Mutating a minibinder against 2,5-didehydrogluconate reductase

Our target is 2,5-didehydrogluconate reductase from Pseudomonadota.

Target sequence: MTLTTQHFGVNIPVLGFGTWQLKGDDAHRCVEAALNAGYRHIDTAQAYENEQFVGRGLRDSGLKRNDYFLTTKVWTSAFHEDDLQESVRQSLSRLGVDDVDLLLLHWPNDEVPLEETITALNDARDLGLTRHIGVSNFPSAQFDEAVKLSRAPILCNQVEYHPMIDQSVLLENANAHGSALTAYCPLAQGKVFQNETIRDIAERHGKSPAQIVMRWFIQQPNVIAIPRSSSEAHIQSNNDIHDFALEPDDMARITELKSLNQRIVDPDFAPDWDMPLAA

Starting binder: MSSSSSASLERLRRLVRLLRKAIREAADNGASSSFTAARMLERFRENNPDFTEEQFIELIRLLRS

The two are predicted to dock like this:
Amino acid sequence: MTLTTQHFGVNIPVLGFGTWQLKGDDAHRCVEAALNAGYRHIDTAQAYENEQFVGRGLRDSGLKRNDYFLTTKVWTSAFHEDDLQESVRQSLSRLGVDDVDLLLLHWPNDEVPLEETITALNDARDLGLTRHIGVSNFPSAQFDEAVKLSRAPILCNQVEYHPMIDQSVLLENANAHGSALTAYCPLAQGKVFQNETIRDIAERHGKSPAQIVMRWFIQQPNVIAIPRSSSEAHIQSNNDIHDFALEPDDMARITELKSLNQRIVDPDFAPDWDMPLAA
Amino acid sequence: MSSSSSASLERLRRLVRLLRKAIREAADNGASSSFTAARMLERFRENNPDFTEEQFIELIRLLRS
């Protein structure tokens, strides 16, 4: 069965399929391939402009609505109360569902008071547009504030996370609130394939570097990963990670790569990120 | 306490406004208003087990006014 992590009584599959940059028929095909390979967690967003194709993949899979965990995200331009509600109804129409499992704020937006946006997010849950709520790309202080303002639990913070970025602050931050940390770009856009430590561990296990990194993720408590691929073979192999385990020493060797601290996703509108924890 | 009751009343009024807006938009798109309202209220009750029966009755009363 699907491995899950539990937060606030909600079971969340720890391995999800990310759809960033999958467009049109590719999004449809890859979502269907992921579901056929055994993924039960699908992640999309309004900004990806692929929700209608993700929805087609879900319907063509033959799975029932409650057989999968579906996430979408509100883009920052729709953070006012009425705009948020309207944008989410449009997402549901494109996806072809009556609700999603998880609705995220895609990025912080300083132009809208956080209290207004968190109120709007909670109202979307109260209205049944989403079952659960969370945030993405929130530094620790903003995540603390979001939790304080929210009536419903903030299920997760979705951020860039892979072996080569130091997310010690946000891991500790989410865990302190009982929330999950969801890793986007979990393979560092392929940079993990060049790393000597990861390649060495992969050779010893007879696995790919991607499989080593995905295994490293699922062995961490309270962490979810959402790898993306347009390759059906990679979609399958990224999930084929349950027949081995990493020893504590190898887990530590991979975790130490965080000292490289190489951020990939840092658009001009991104917040000021947390400083790494002091040694 | 009284701040908790005030927050609950503000939430109720906000949700009434949002439900009315959703029902109106559905009607503008050709959906039956009574079917849309009934469906939305059923989902609302399911998603808000913390609402008391009295709060739910008040919600319905405000929606009909």

Every structure and binding effect here is a computed prediction, and however reasonable it looks, none has been measured.

1. We begin with two mutations in the binder, K to A at position 21 and A to K at position 31. K21, in helix 1, only grazes the target's D82, and A31 sits in a loop without lasting target contact. The pair is predicted to be beneficial, and becomes the running best. Neither new residue holds on to the target. The binder's E25 now rests against the target's R89, while its N48 loses a backbone hydrogen bond to target D126. These shifts do not clearly explain the gain.

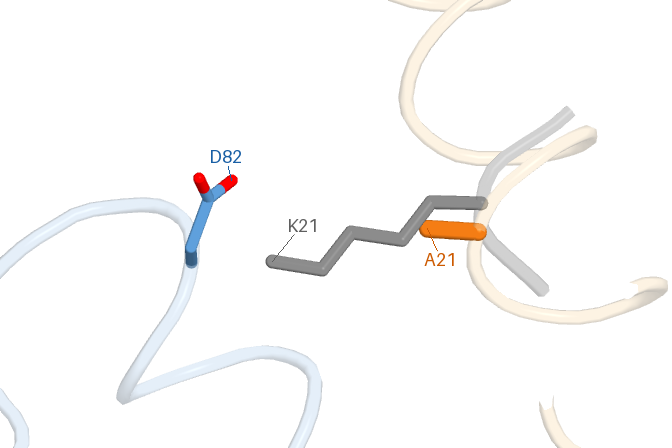
K to A at position 21 near the target's D82, with the old side chain in gray, the new one in orange and the target in blue. In every panel, a dashed line is a polar contact in that particular model; the text counts only contacts that most of the models share.

2. Next come R to M at position 43 and N to D at position 48. In helix 2, R43 forms a salt bridge with the target's D98 and lies against its G128, while the loop residue N48 hydrogen-bonds to target D126. The predicted effect is strongly deleterious, so we keep neither mutation. The binder no longer finds a reliable position on the target. Removing a positive charge and adding a negative one probably suits these aspartates poorly, though we cannot apportion the blame.

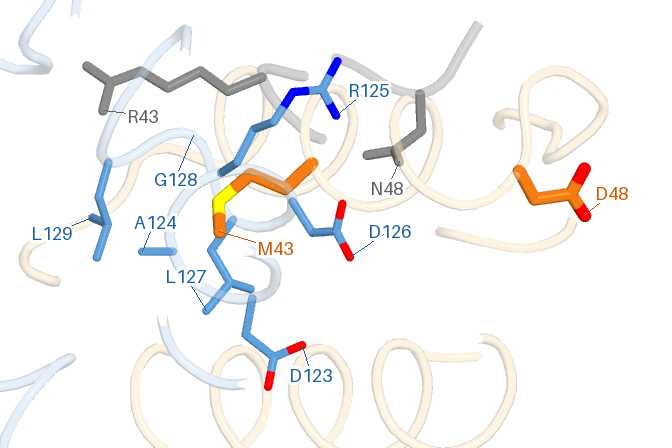
R to M at position 43 and N to D at position 48, overlaid on the earlier design's pose beside target residues D123 to L129.

3. Now take F to R at position 44, in helix 2, where the phenylalanine leans on the target's D126. This mutant is predicted to be strongly deleterious and is dropped. Its placement is too uncertain for us to read contacts. An arginine near an aspartate sounds attractive, but this spot probably needs a nonpolar side chain.

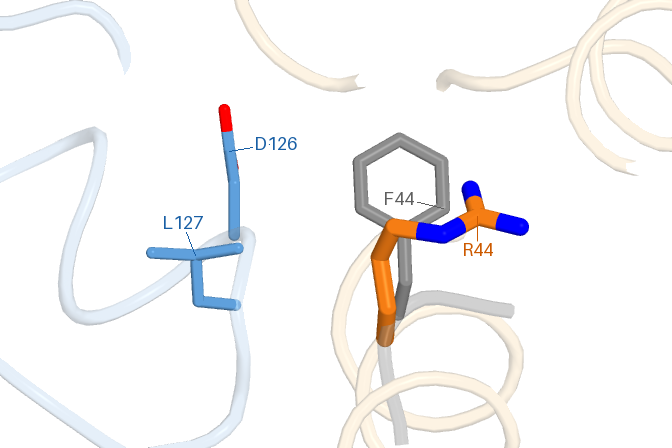
F to R at position 44, with the target's D126 and L127.

4. In helix 1 we have R to W at position 11. The arginine makes a salt bridge with the target's D126 and lies along its R151, despite their shared charge. The prediction is strongly deleterious, and R11 stays. Again, no dependable binding arrangement emerges. Tryptophan cannot supply the salt bridge, and its rigid rings may fit badly where a flexible chain used to lie.

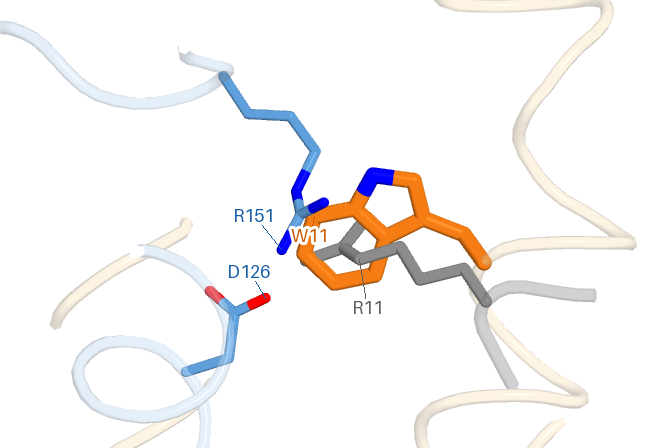
R to W at position 11, with the target's D126 and R151.

5. We return to the phenylalanine resting on the target's D126, with F to I at position 44. This mutation is predicted to be beneficial, giving us a new running best. The isoleucine sits against the target's L127. The binder's L15 now touches target D126, its R43 reaches target D99, and its N48 regains the hydrogen bond to the D126 backbone. A compact hydrophobic side chain seems to suit the leucine and let its neighbours settle, which would also fit the result with arginine.

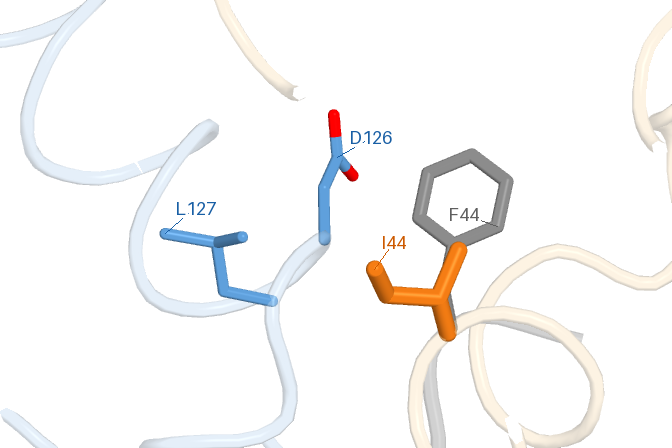
F to I at position 44, with the target's D126 and L127.

6. Consider L to G at position 18. This helix 1 leucine touches the target's E81, Q85, D123 and L127. The change is predicted to be neutral, and the running best stands. Glycine only brushes the target's Q85, R89 and L127, and the binder's A22 loses touch with R89. However, the binder's R17 gains a salt bridge to target E81, and its R14 moves away from the like-charged target R151. Those shifts may offset the lost packing.

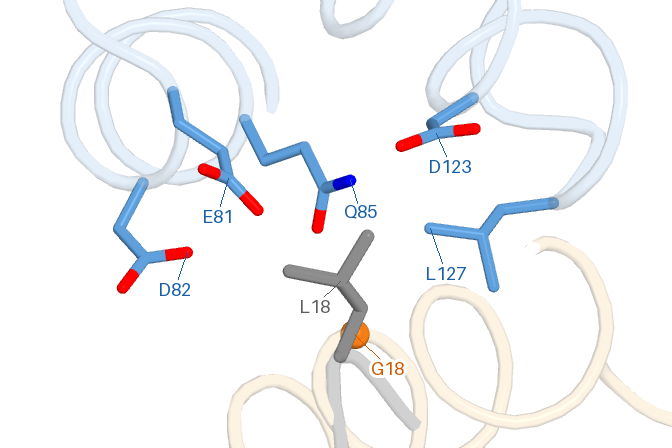
L to G at position 18, with the target's E81, D82, Q85, D123 and L127.

7. The next mutation is I to V at position 23, a helix 1 site with no persistent target contact. We get a neutral prediction and leave the running best alone. Valine, one methylene group smaller, does not engage the target either, so little change is unsurprising.

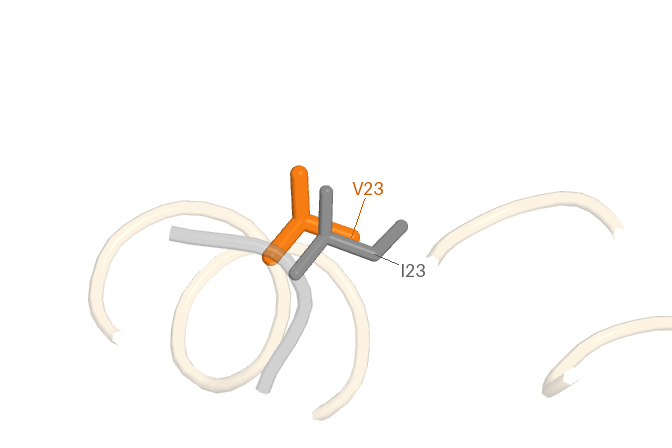
I to V at position 23, with no target residue near enough to draw.

8. Here we combine A to I at position 22 with E to R at position 25, both in helix 1. A22 rests on the target's R89, and E25 forms a salt bridge with that arginine while sitting near the target's negative E86. The combination is predicted to be deleterious and is set aside. Locally, it looks reasonable: I22 touches the target's R89 and L129, and R25 pairs with its E86. But the bridge to R89 is gone, and the binder's R14 and L18 lose contact with target T119 and E81, respectively. Added bulk or reversed charge may shift the helix, with losses that outweigh the new contacts.

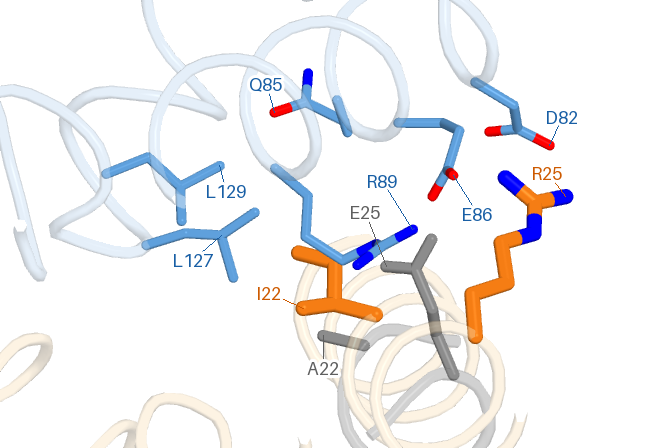
A to I at position 22 and E to R at position 25, with target residues including E86, R89 and L129.

9. We turn to A to R at position 27, in helix 1, and Q to H at position 55, in helix 3. Neither original residue stays in touch with the target. Together they are predicted to be beneficial, and both join the running best. The new residues also stay off the target. Elsewhere, the binder's R14 gains a salt bridge to target E81, and its R39 hydrogen-bonds to the backbone of target D98, although its R11 loses the bridge to target D126. The benefit is presumably indirect, and we cannot credit either mutation alone.

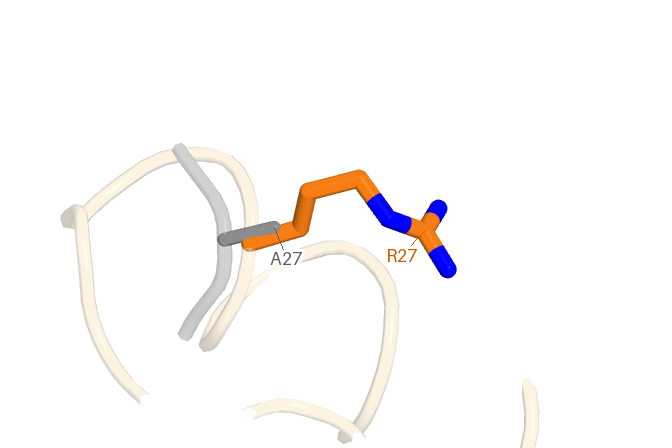
A to R at position 27, with no target residue near enough to draw.

10. On this background we revisit I to V at position 23, where the isoleucine still has no regular target partner. This time the mutation is predicted to be beneficial, and we carry it forward. Valine adds no contact, and the binder's R39 even loses its hydrogen bond to the target's D98 backbone. The contacts do not explain the gain, but notice that one mutation can fare differently in different backgrounds.

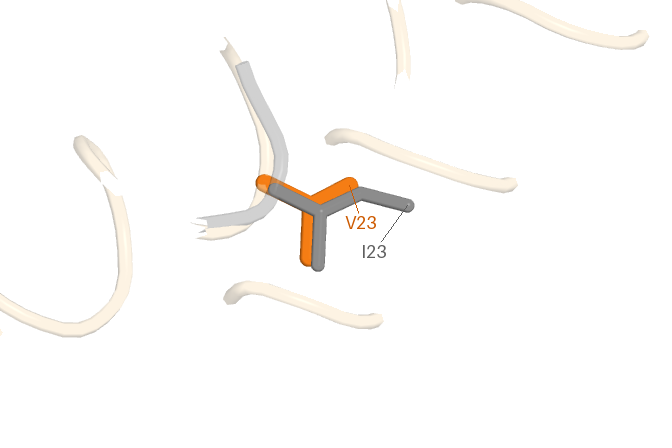
I to V at position 23, without any target residue in drawing range.

11. Now we try A to G at position 22, where the alanine's methyl group meets the target's R89. For so small a change, the predicted effect is strongly deleterious, and we keep alanine. Glycine scarcely reaches R89, and the binder's R39 loses its salt bridge to target D99. The methyl group probably provides a close fit, and glycine may also loosen the helix.

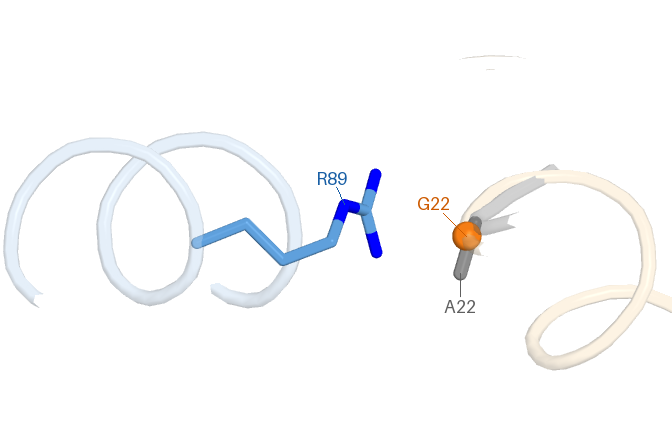
A to G at position 22, with the target's R89.

12. This mutant pairs L to G at position 18 with N to Q at position 29. L18 still touches the target's E81, Q85, D123 and L127, whereas N29, also in helix 1, has no stable partner there. The pair is predicted to be deleterious and is not retained. G18 makes only glancing contact, and Q29 makes none that lasts. Salt bridges reshuffle: the binder's R17 trades target D82 for E81, which the binder's R14 loses. The missing leucine is a plausible cause, but this pair cannot establish that.

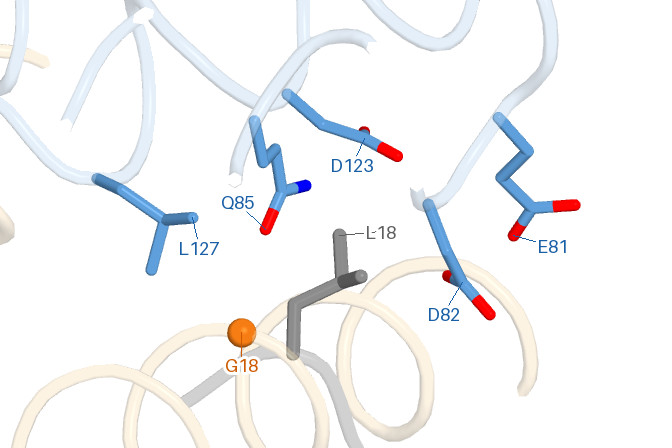
L to G at position 18, beside target residues E81, D82, Q85, D123 and L127.

13. Here is L to G at position 18 by itself, removing the same contacts with the target's E81, Q85, D123 and L127. The prediction is deleterious, so leucine remains. Glycine again just skims the surface. The binder's A22 slips off target R89, and its R39 loses its bonds to target D99 and G128. The binder's R17 still gains target E81, but that compensation now seems insufficient, unlike in the earlier background.

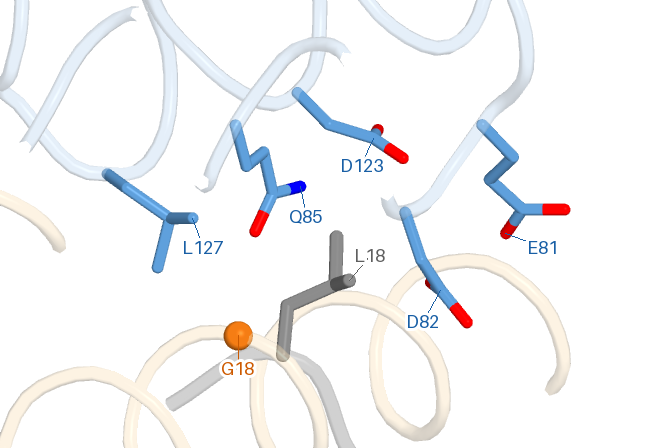
L to G at position 18, among the target's E81, D82, Q85, D123 and L127.

14. Back in helix 2, we make R to Y at position 43. In the running best, this arginine lies against the target's L127 and G128. Tyrosine is predicted to be strongly deleterious, and we discard it. It touches the same two residues, but the binder's nearby R39 loses its hold on the target's D98, D99 and G128. The ring may disturb that neighbour, or this acidic loop may favor a positive charge at position 43, as the methionine mutant also suggested.

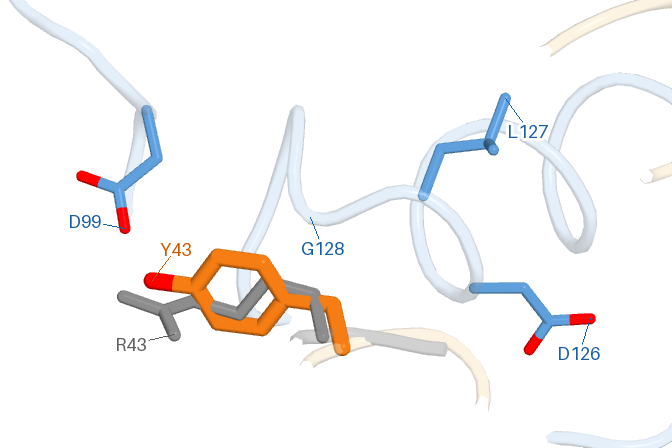
R to Y at position 43, with the target's D99, D126, L127 and G128.

15. Next are E to A at position 25 and A to E at position 37. E25 lies against the target's R89 and forms a salt bridge with it, while A37, in helix 2, does not engage the target. This mutant is predicted to be strongly deleterious, leaving the running best unchanged. A25 hardly reaches the target's E86 and R89, and E37 finds no partner. The binder's R39 also switches from target D99 to D98. Losing the bridge to R89 probably matters, though the added glutamate could contribute.

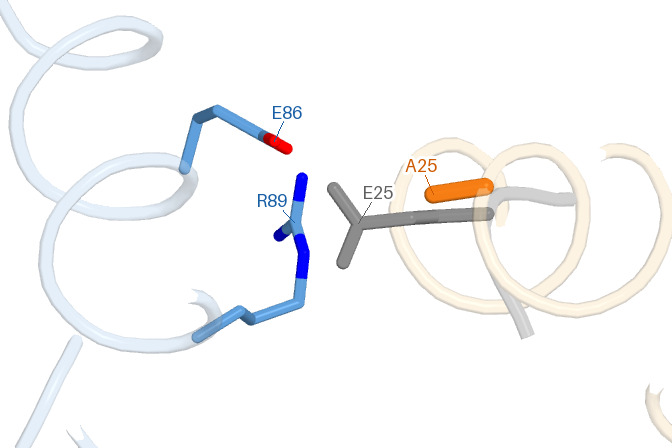
E to A at position 25, with the target's E86 and R89.

16. Take E to H at position 25 with I to V at position 44. E25 pairs with the target's R89, and I44 touches the target's L127 while its backbone hydrogen-bonds to that of target D126. Again the predicted outcome is strongly deleterious, and neither mutation is kept. V44 preserves both interactions, while H25 touches R89 without a salt bridge. The binder's R14 also loses its bridge to target E81. We might suspect the missing negative charge, but cannot rule out the smaller valine.

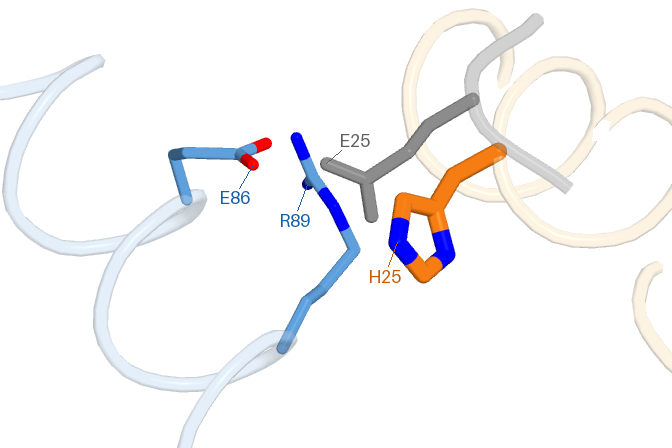
E to H at position 25, with the target's E86 and R89.

17. Now we pair S to N at position 5 with L to G at position 18. S5, early in helix 1, has no lasting target contact, while L18 meets the target's E81, Q85, D123 and L127. The two are predicted to be deleterious, and we keep neither. N5 stays clear of the target, G18 only grazes it, and the binder's A22 again loses target R89. Since the glycine alone is predicted to be deleterious in this background, it is probably enough to explain the result.

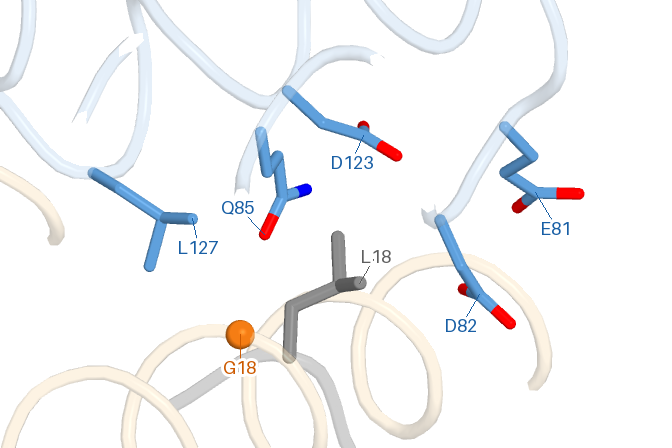
L to G at position 18, near the target's E81, D82, Q85, D123 and L127.

The overall best is mutant 10, with a confidently modelled interface and binding predicted to be far better than at the start. It carries K to A at position 21, I to V at position 23, A to R at position 27, A to K at position 31, F to I at position 44 and Q to H at position 55. Of these new residues, only I44 consistently touches the target.

Final binder: MSSSSSASLERLRRLVRLLRAAVREARDNGKSSSFTAARMLERIRENNPDFTEEHFIELIRLLRS

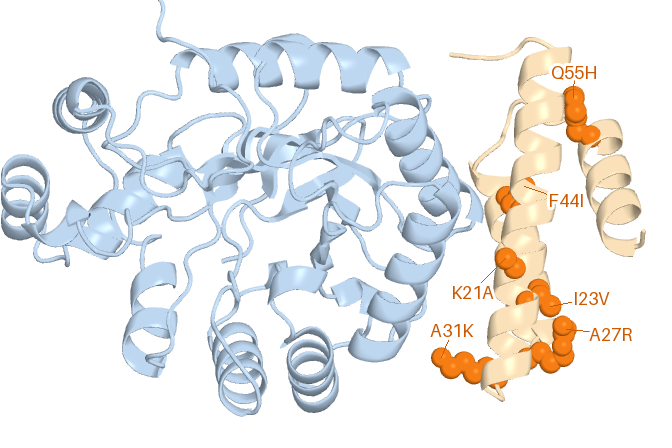
The final complex, with the target in pale blue, the binder in pale orange and side chains that differ from the start as orange spheres.

So what does this target want? The predictions favor a hydrophobic centre, with the binder's L15, L18 and I44 gathered on the target's L127. Around it, they favor arginines facing acidic residues: the binder's R14 meets target E81 and D123, its R17 meets D82, and its R39 meets D99. Those three arginines and L15 were never mutated, so their importance is inferred from contacts. At the edge, the binder's N47 and N48 hydrogen-bond to the target's R125 backbone and R151, respectively.

Facing the target's R89, the predictions favor alanine at binder position 22 and glutamate at 25, although every replacement of E25 came with a second mutation. They also favor keeping the binder's R11 against target R151, and its R43 against target L127 and G128. They disfavor aromatic replacements for those two arginines, arginine at position 44, glycine at 22 and, in the final background, glycine at 18.